# Designing an antibody Fv against a sigma factor

The target is a Sigma-70 family RNA polymerase sigma factor from Actinomycetota.

Target sequence: MHTEEEIQRAAKLAEASDPSGVPMDDTTDLRAIAEAVDRVRAGEARIRELVVLARANGRSWGEIGIALGVSRQAARERFTEKVGT

Starting Fv, numbered sequentially along each chain: VH: EVQLQESGPSLVKPSQTLSLTCSVTGDSVSSTQWSWIRKFPGNKLEYMGYIDADGDTYYHPSLKSRISITRDTSKNQYYLQLNSVTTEDTATYYCASAIGDVWGAGTTVTVSS VL: DIVLTQSPATLSVTPGDSVSLSCRASQSIGKYLHWYQQKSHESPRLLIKYANQRMSGIPSRFSGSGSGTDFTLSINSVETEDFGMYFCQQLHTELRTFGGGTKLEIK

In silico complex, binder last:
Amino acid sequence: MHTEEEIQRAAKLAEASDPSGVPMDDTTDLRAIAEAVDRVRAGEARIRELVVLARANGRSWGEIGIALGVSRQAARERFTEKVGT
Amino acid sequence: EVQLQESGPSLVKPSQTLSLTCSVTGDSVSSTQWSWIRKFPGNKLEYMGYIDADGDTYYHPSLKSRISITRDTSKNQYYLQLNSVTTEDTATYYCASAIGDVWGAGTTVTVSS
Amino acid sequence: DIVLTQSPATLSVTPGDSVSLSCRASQSIGKYLHWYQQKSHESPRLLIKYANQRMSGIPSRFSGSGSGTDFTLSINSVETEDFGMYFCQQLHTELRTFGGGTKLEIK
């Protein structure tokens, strides 16, 4: 996890962009954004793990597409690896 | 209970097409992914490919130019065709569920003049 | 390409010995590894799915462990019926690659 590093980076950028010399110790809004981004990334990673499991369990791309709310072809394209086959 | 049974020729000449049938009982050929796997002399297994419930196929890249896996839902069977065989295609061929919990007994195919 | 390297290639043991068979993946495959046993003149038999989930009907002396790249099949107190070939298979990618196998033989 790079949550701590992402939060640190957001705080650092806020300090660097101080437009008026106002104290920069209140980066709560930027840190909240970074935390929300982290949760989205974790959710996306979890979906990928679950798709791998579903395929290994014998699921079709059509079934996975229904769960994702996309077409069979869209599911296959999104999750078919371009690894050195 | 699910059962798989391979059928087809035991001897094929070089340059011909190897055609095998897997008969599925106790489950639908459209219910899950169904595989073809072969075992070479020397106890090496090769995963050849599969057909899924939607009819989508995946093939081992080394076989992609020569292999076809198809199915017939009315007969509850799926098939292997392997074109342009050589003696190096001599193996025992298995049909199996892709999960690997059900296998046919296997059929030995010899490629020889 | 995912390569599965099984070691040793042959393992000679006396019934009653406890053994470990290794399967190493060339890149991380999470827990997407199955173990099979194949005795002479039989089809492969799925022993362990997803690294550590023993299949119904498989004796408790068989166990699997590992994740990522290093996996182990352990057999506590080998019985005469356990001799044969053992294969690992990855299911992380659509290649569904098998390892080269380990032969477990009587000494």

All structures and binding effects here are computed, and only experiments could confirm them.

## The heavy chain around target Arg55 and Ser60

Q: Round 1 makes heavy-chain T32K and D52K. Thr32 grazes target Asn57 and Gly58, while Asp52 forms a salt bridge with target Arg55 and touches Ser60. Would binding get stronger?

A: No, it is predicted to weaken greatly, and no reliable pose emerges. Lys52 probably turns attraction to target Arg55 into repulsion, though T32K may contribute.

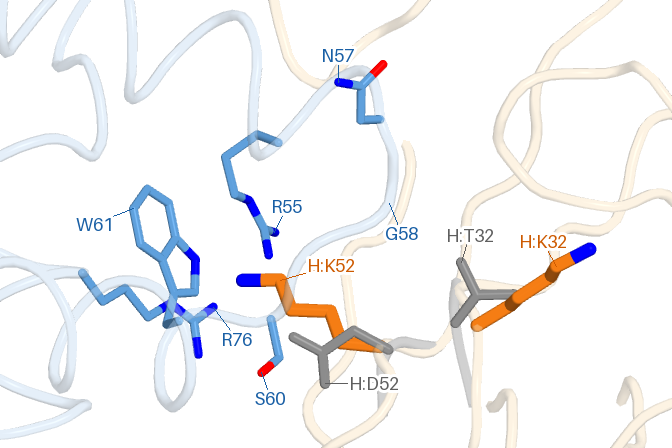
Heavy-chain D52K and T32K overlaid on the earlier pose (old side chains gray, new orange), with target Arg55, Asn57, Gly58 and Ser60 in blue. Only one of the repeated predictions is pictured each time, with dashes for its possible hydrogen bonds; the discussion ignores those that don't recur across predictions.

Q: Round 2 tries heavy-chain Q33E and Y50W. Gln33 hydrogen-bonds to the target backbone at Arg55 and Arg59, and Tyr50 hydrogen-bonds to and lies against that same Arg55. Is this variant predicted to be the better binder?

A: No, it is predicted worse, with an uncertain placement. Both mutations alter hydrogen-bonding groups near target Arg55, so either could be responsible.

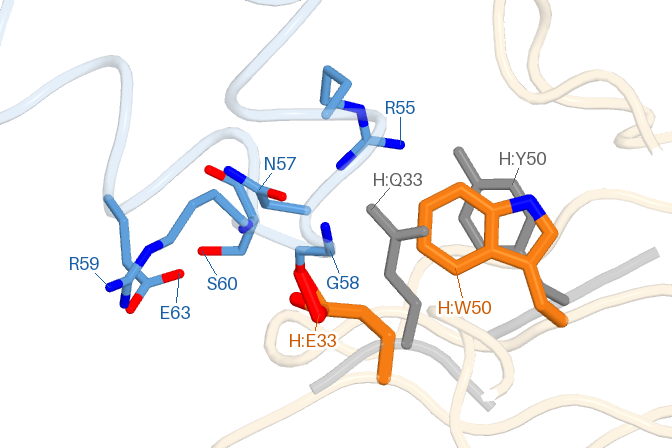
Heavy-chain Q33E and Y50W with target Arg55, Gly58 and Arg59.

Q: Consider heavy-chain D54W and T57A in round 3. Asp54 hydrogen-bonds to target Ser60 and the Gly62 backbone, and Thr57 brushes target Arg76. Does the pair raise, lower or preserve binding?

A: It sharply lowers predicted binding, leaving no dependable pose. A bulky indole probably cannot replace the carboxylate's hydrogen bonds, although D54W is not tested alone.

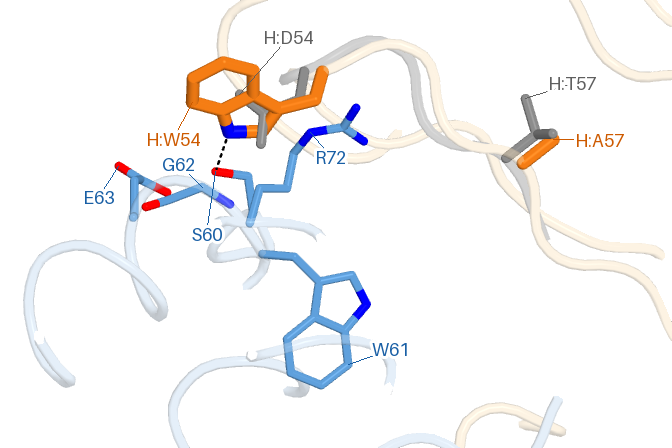
Heavy-chain D54W and T57A with target Ser60, Gly62 and Arg72.

## Both chains against the target's helices

Q: Round 4 pairs heavy-chain D56Y with light-chain Y32F. Asp56 forms salt bridges with target Arg72 and Arg76. Tyr32 hydrogen-bonds to the target's Glu49 backbone and rests on Val52, Leu53 and Ala56. True or false: these mutations would boost affinity.

A: True, predicted affinity goes up, and this becomes the current lead. Tyr56 lies against target Trp61 and Arg76, and Phe32 against target Glu49, Val52 and Leu53. Heavy-chain Gln33 loses its bond to the target's Arg59 backbone. Aromatic packing seems to outweigh the lost polar contacts, but neither mutation can take sole credit.

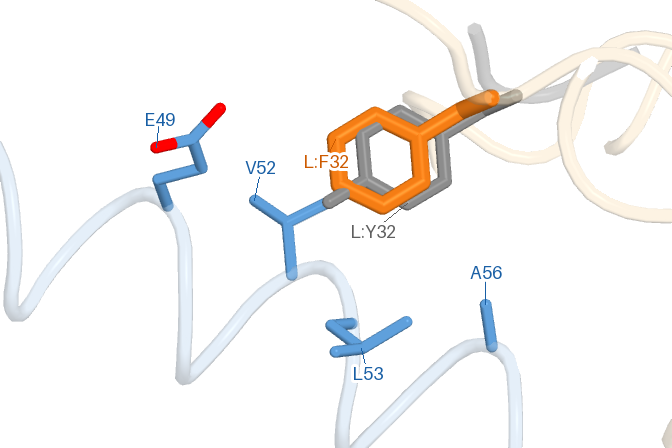
Light-chain Y32F with target Glu49, Val52, Leu53 and Ala56.

Q: Round 5 makes heavy-chain D54I and light-chain L91I. Besides its hydrogen bonds, Asp54 now has a salt bridge to target Arg72. Leu91 touches target Ala56. Is this variant worth pursuing?

A: No, it is expected to bind far worse and cannot be placed reliably. Isoleucine can make none of Asp54's polar contacts, a likely cost whatever L91I does.

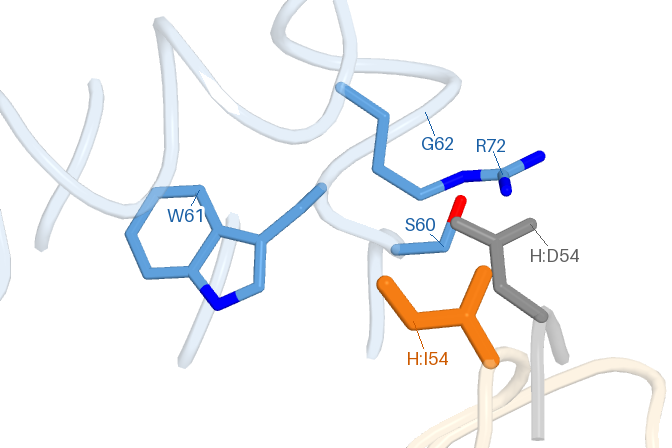
Heavy-chain D54I with target Ser60, Gly62 and Arg72.

Q: Round 6 brings heavy-chain A53T and I99W. Ala53 skims target Ser60, and Ile99, in CDR-H3, leans on target Asn57. What is the effect on affinity?

A: Computed affinity decreases steeply, and the pose is unresolved. Tryptophan may be too large for Ile99's space, or branched threonine may disturb CDR-H2.

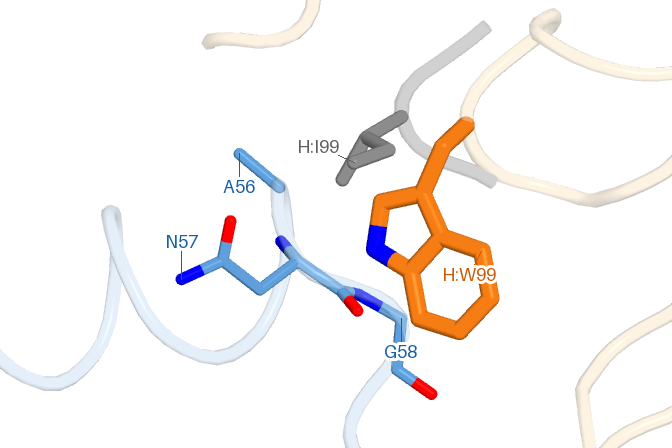
Heavy-chain I99W with target Ala56, Asn57 and Gly58.

Q: Round 7 makes light-chain F32N and R96Y. Phe32 covers target Glu49, Val52 and Leu53, and Arg96 hydrogen-bonds to the target's Arg55 backbone. Would the Fv bind more strongly with these mutations?

A: No, modelled binding weakens greatly. Asn32 only grazes target Val52, and Tyr96 scarcely reaches target Arg55 and Ala56. Losing both hydrophobic cover and a hydrogen bond plausibly explains the drop.

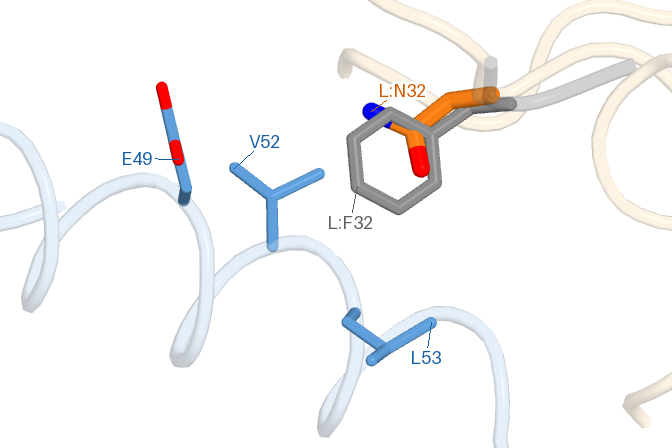
Light-chain F32N with target Glu49, Val52 and Leu53.

## The target's Gly58 loop and its flanks

Q: Round 8 tries heavy-chain A53V and Y56F. Ala53 lightly touches target Ser60, and Tyr56 sits against target Trp61 and Arg76. Is this predicted to be the better binder?

A: No, it is predicted far worse, although both new residues keep those contacts. Heavy-chain Thr32 loses a hydrogen bond it makes in the current lead to the target's Gly58 backbone, and heavy-chain Asp54 stops packing against target Ser60. The loops may shift, but the contacts hardly explain so large a drop.

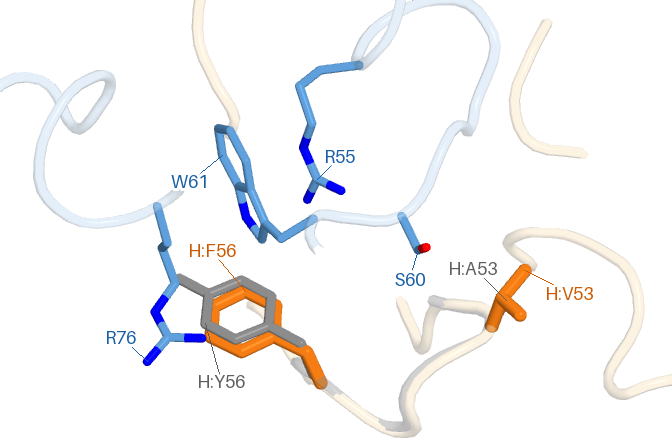
Heavy-chain Y56F and A53V with target Ser60, Trp61 and Arg76.

Q: Consider round 9, heavy-chain A53R with light-chain F32L. Ala53 just reaches target Ser60, while Phe32 spans target Glu49, Val52 and Leu53. Does binding rise, fall or hold?

A: Predicted binding falls. Arg53 presses against target Ser60 and gains a salt bridge to target Glu63, but Leu32 loses target Glu49, and heavy-chain Thr32 loses its backbone bond. These losses appear to outweigh the new charge pair.

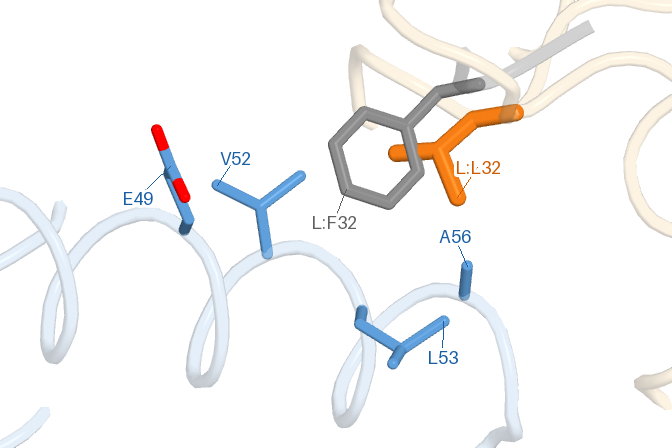
Light-chain F32L with target Glu49, Val52, Leu53 and Ala56.

Q: Round 10 makes heavy-chain T32Q and A53P. Thr32 bonds to the target's Gly58 backbone, and Ala53 brushes target Ser60. True or false: affinity would improve.

A: False; computed affinity goes down. Gln32 makes no lasting contact. Pro53 settles against target Ser60, but heavy-chain Asp54 loses its hydrogen bond and packing there, which looks like a poor exchange.

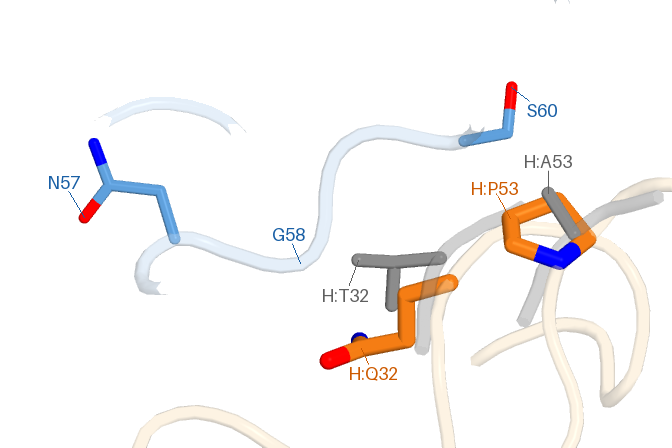
Heavy-chain A53P and T32Q with target Asn57, Gly58 and Ser60.

Q: Round 11 tries heavy-chain T32P and A98G. Thr32 holds the target's Gly58 backbone, and Ala98 skims target Ala56, Asn57 and Gly58. Is the variant worth pursuing?

A: No, it is predicted to bind much worse. Neither new residue keeps a stable contact. Proline lacks threonine's hydroxyl, and glycine may loosen CDR-H3.

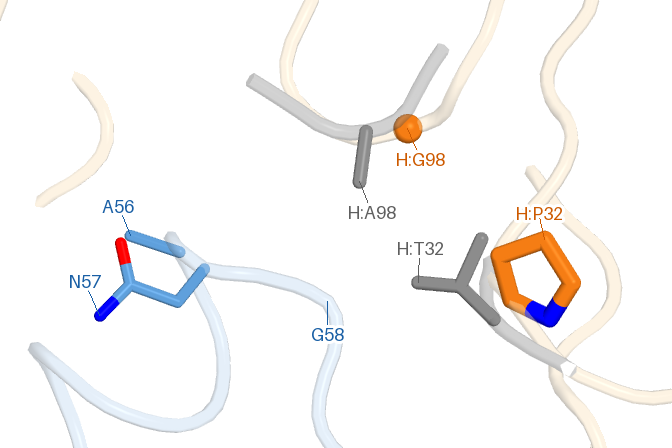
Heavy-chain T32P and A98G with target Ala56, Asn57 and Gly58.

Q: Round 12 combines heavy-chain A98D with light-chain L91I. Ala98 grazes the target from Ala56 to Gly58, and Leu91 rests on target Ala56. How does affinity respond?

A: Predicted affinity decreases sharply, with no trustworthy pose. Aspartate may bury a charge without a partner. However, L91I also appears in round 5 and could share the blame.

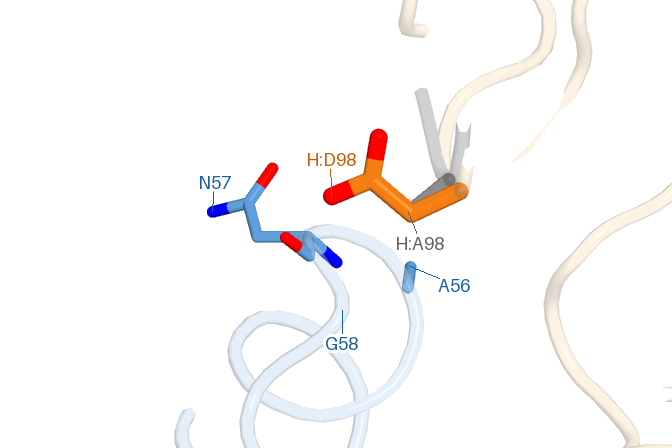
Heavy-chain A98D with target Ala56, Asn57 and Gly58.

## Along the target from Glu49 to Gly58

Q: Round 13 makes light-chain G30S and H92Y. Gly30 has no persistent target contact, and His92 only brushes target Val52. Would binding get stronger?

A: Yes, it is predicted to strengthen, and both mutations join the current lead. Ser30 hydrogen-bonds to target Glu49, while Tyr92 still touches target Val52 only lightly. The added bond is a plausible cause, though the two mutations are not separated.

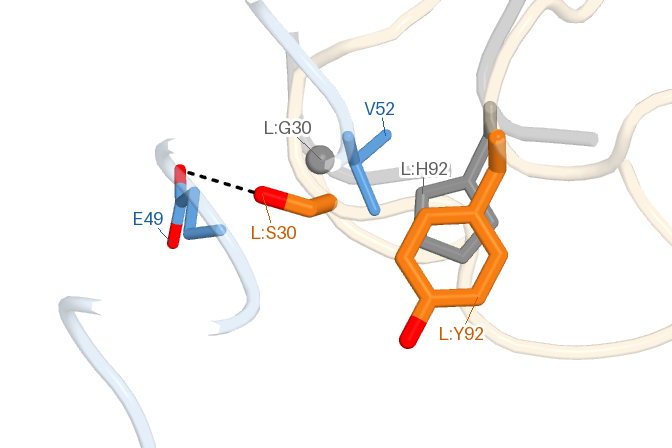
Light-chain H92Y and G30S with target Glu49 and Val52.

Q: Round 14 pairs heavy-chain Q33L with light-chain L91V. In the current lead, Gln33 simply lies against target Gly58, and Leu91 against target Ala56. Is this variant predicted to bind better?

A: Yes, it is predicted better and becomes the current lead. Leu33 and Val91 keep the same partners, so contacts alone do not explain the gain. With Gln33 no longer hydrogen-bonding to the target, a nonpolar replacement may be cheaper to bury.

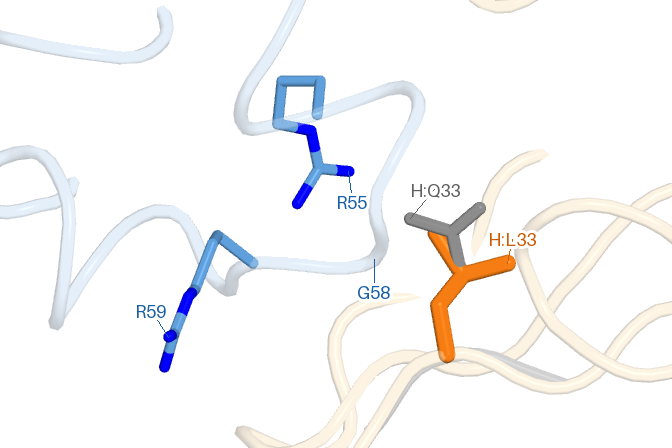
Heavy-chain Q33L with target Arg55, Gly58 and Arg59.

## The target's arginines and its Leu53 patch

Q: Consider heavy-chain Y56R and light-chain F32W in round 15. Tyr56 contacts target Trp61 and Arg76, and Phe32 covers target Glu49, Val52 and Leu53. Do they raise, lower or preserve binding?

A: They greatly lower modelled binding, and no clear pose results. Arg56 would probably be repelled by target Arg72 and Arg76, and Trp32 may crowd the helix.

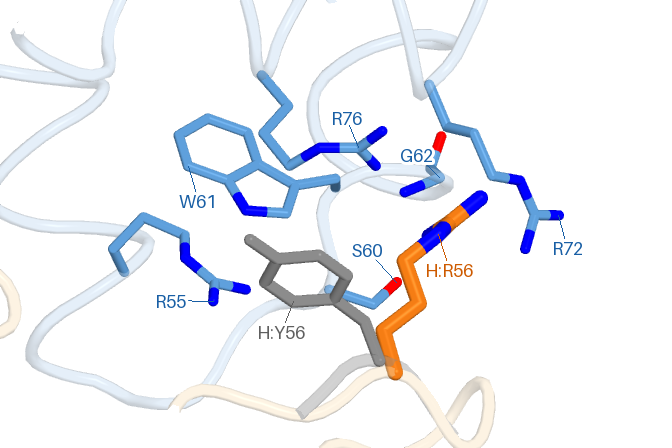
Heavy-chain Y56R overlaid on the earlier pose, with target Trp61, Arg72 and Arg76.

Q: Round 16 makes heavy-chain D52L and light-chain E94Y. Asp52 and Glu94 each form a salt bridge with target Arg55. True or false: the pair would boost affinity.

A: False; predicted affinity goes far down, and the complex cannot be modelled with confidence. As in round 1, taking acidic partners from target Arg55 is the likely cost.

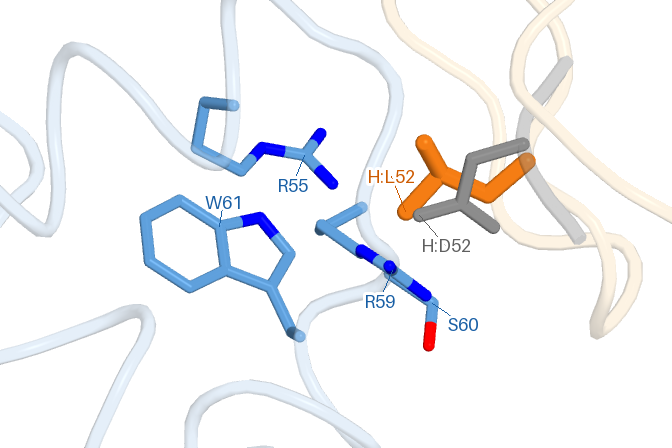
Heavy-chain D52L overlaid on the earlier pose, with target Arg55 and Ser60.

Q: Round 17 tries heavy-chain D54G and light-chain Y50D. Asp54 engages target Ser60, Gly62 and Arg72. Tyr50 covers target Leu53 and Ala56 and hydrogen-bonds to Asn57. Is this worth pursuing?

A: No, it is expected to bind far worse, and its placement is uncertain. Glycine removes the carboxylate, while Asp50 would set a charge against a nonpolar patch. Either could do the damage.

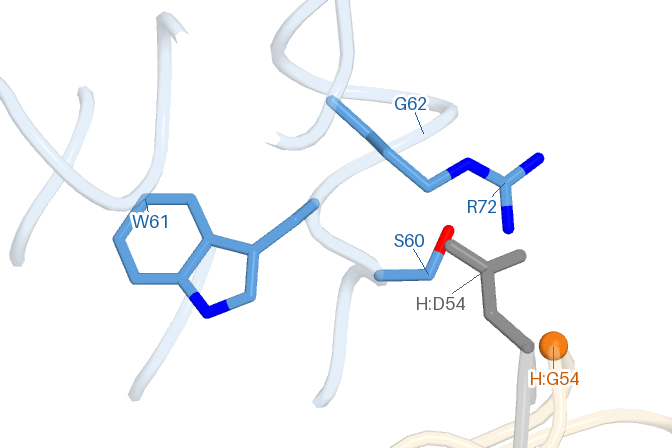
Heavy-chain D54G with target Ser60, Gly62 and Arg72.

Q: Round 18 combines heavy-chain I99G with light-chain F32L. Ile99 rests on target Asn57, and Phe32 on target Glu49, Val52 and Leu53. What happens to affinity?

A: Computed affinity decreases greatly. Gly99 has no stable contact, Leu32 merely skims target Val52 and Leu53, and light-chain Ser30 loses its bond to target Glu49. The smaller residues probably leave the interface underfilled.

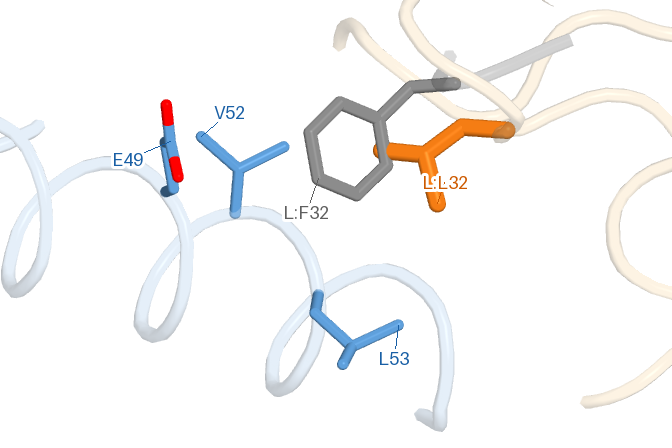
Light-chain F32L with target Glu49, Val52 and Leu53.

## The whole interface

The best design comes from round 14 and carries heavy-chain Q33L and D56Y with light-chain G30S, Y32F, L91V and H92Y. It is predicted to bind far better than the start, with a confidently modelled interface.

Final Fv: VH: EVQLQESGPSLVKPSQTLSLTCSVTGDSVSSTLWSWIRKFPGNKLEYMGYIDADGYTYYHPSLKSRISITRDTSKNQYYLQLNSVTTEDTATYYCASAIGDVWGAGTTVTVSS VL: DIVLTQSPATLSVTPGDSVSLSCRASQSISKFLHWYQQKSHESPRLLIKYANQRMSGIPSRFSGSGSGTDFTLSINSVETEDFGMYFCQQVYTELRTFGGGTKLEIK

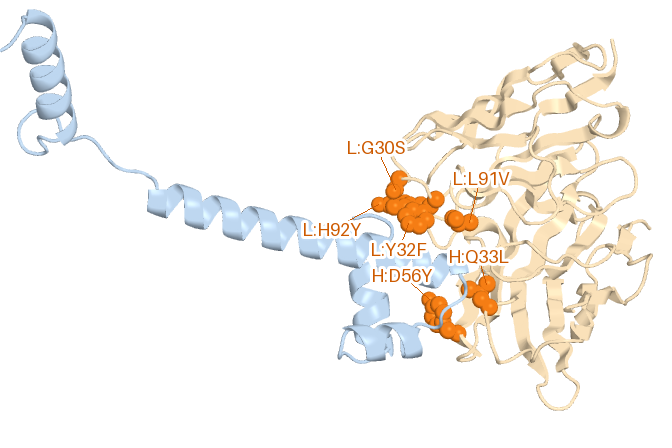
The final complex, with the target pale blue, the binder pale orange and side chains that differ from the start as orange spheres.

The predictions favor a polar core. Heavy-chain Asp52 and light-chain Glu94 offer acids to target Arg55, supported by hydrogen bonds from heavy-chain Tyr50 and light-chain Arg96. Heavy-chain Asp54 links target Ser60, Gly62 and Arg72. Small hydroxyl residues, heavy-chain Thr32 and light-chain Ser30, reach the target's Gly58 backbone and Glu49 respectively.

Around that core, they favor aromatic rings: heavy-chain Tyr56 on target Trp61 and Arg76, and light-chain Phe32, Tyr50 and Tyr92 around target Val52 and Leu53. Aliphatic side chains suit heavy-chain 33 and 99 and light-chain 91, facing the target from Ala56 to Gly58.

They disfavor removing the core acids, placing positive charges opposite the target's arginines, resizing light-chain Phe32 or heavy-chain Ile99, and replacing heavy-chain Ala53 or Ala98. Because every round changes two residues, each single-position preference remains an inference.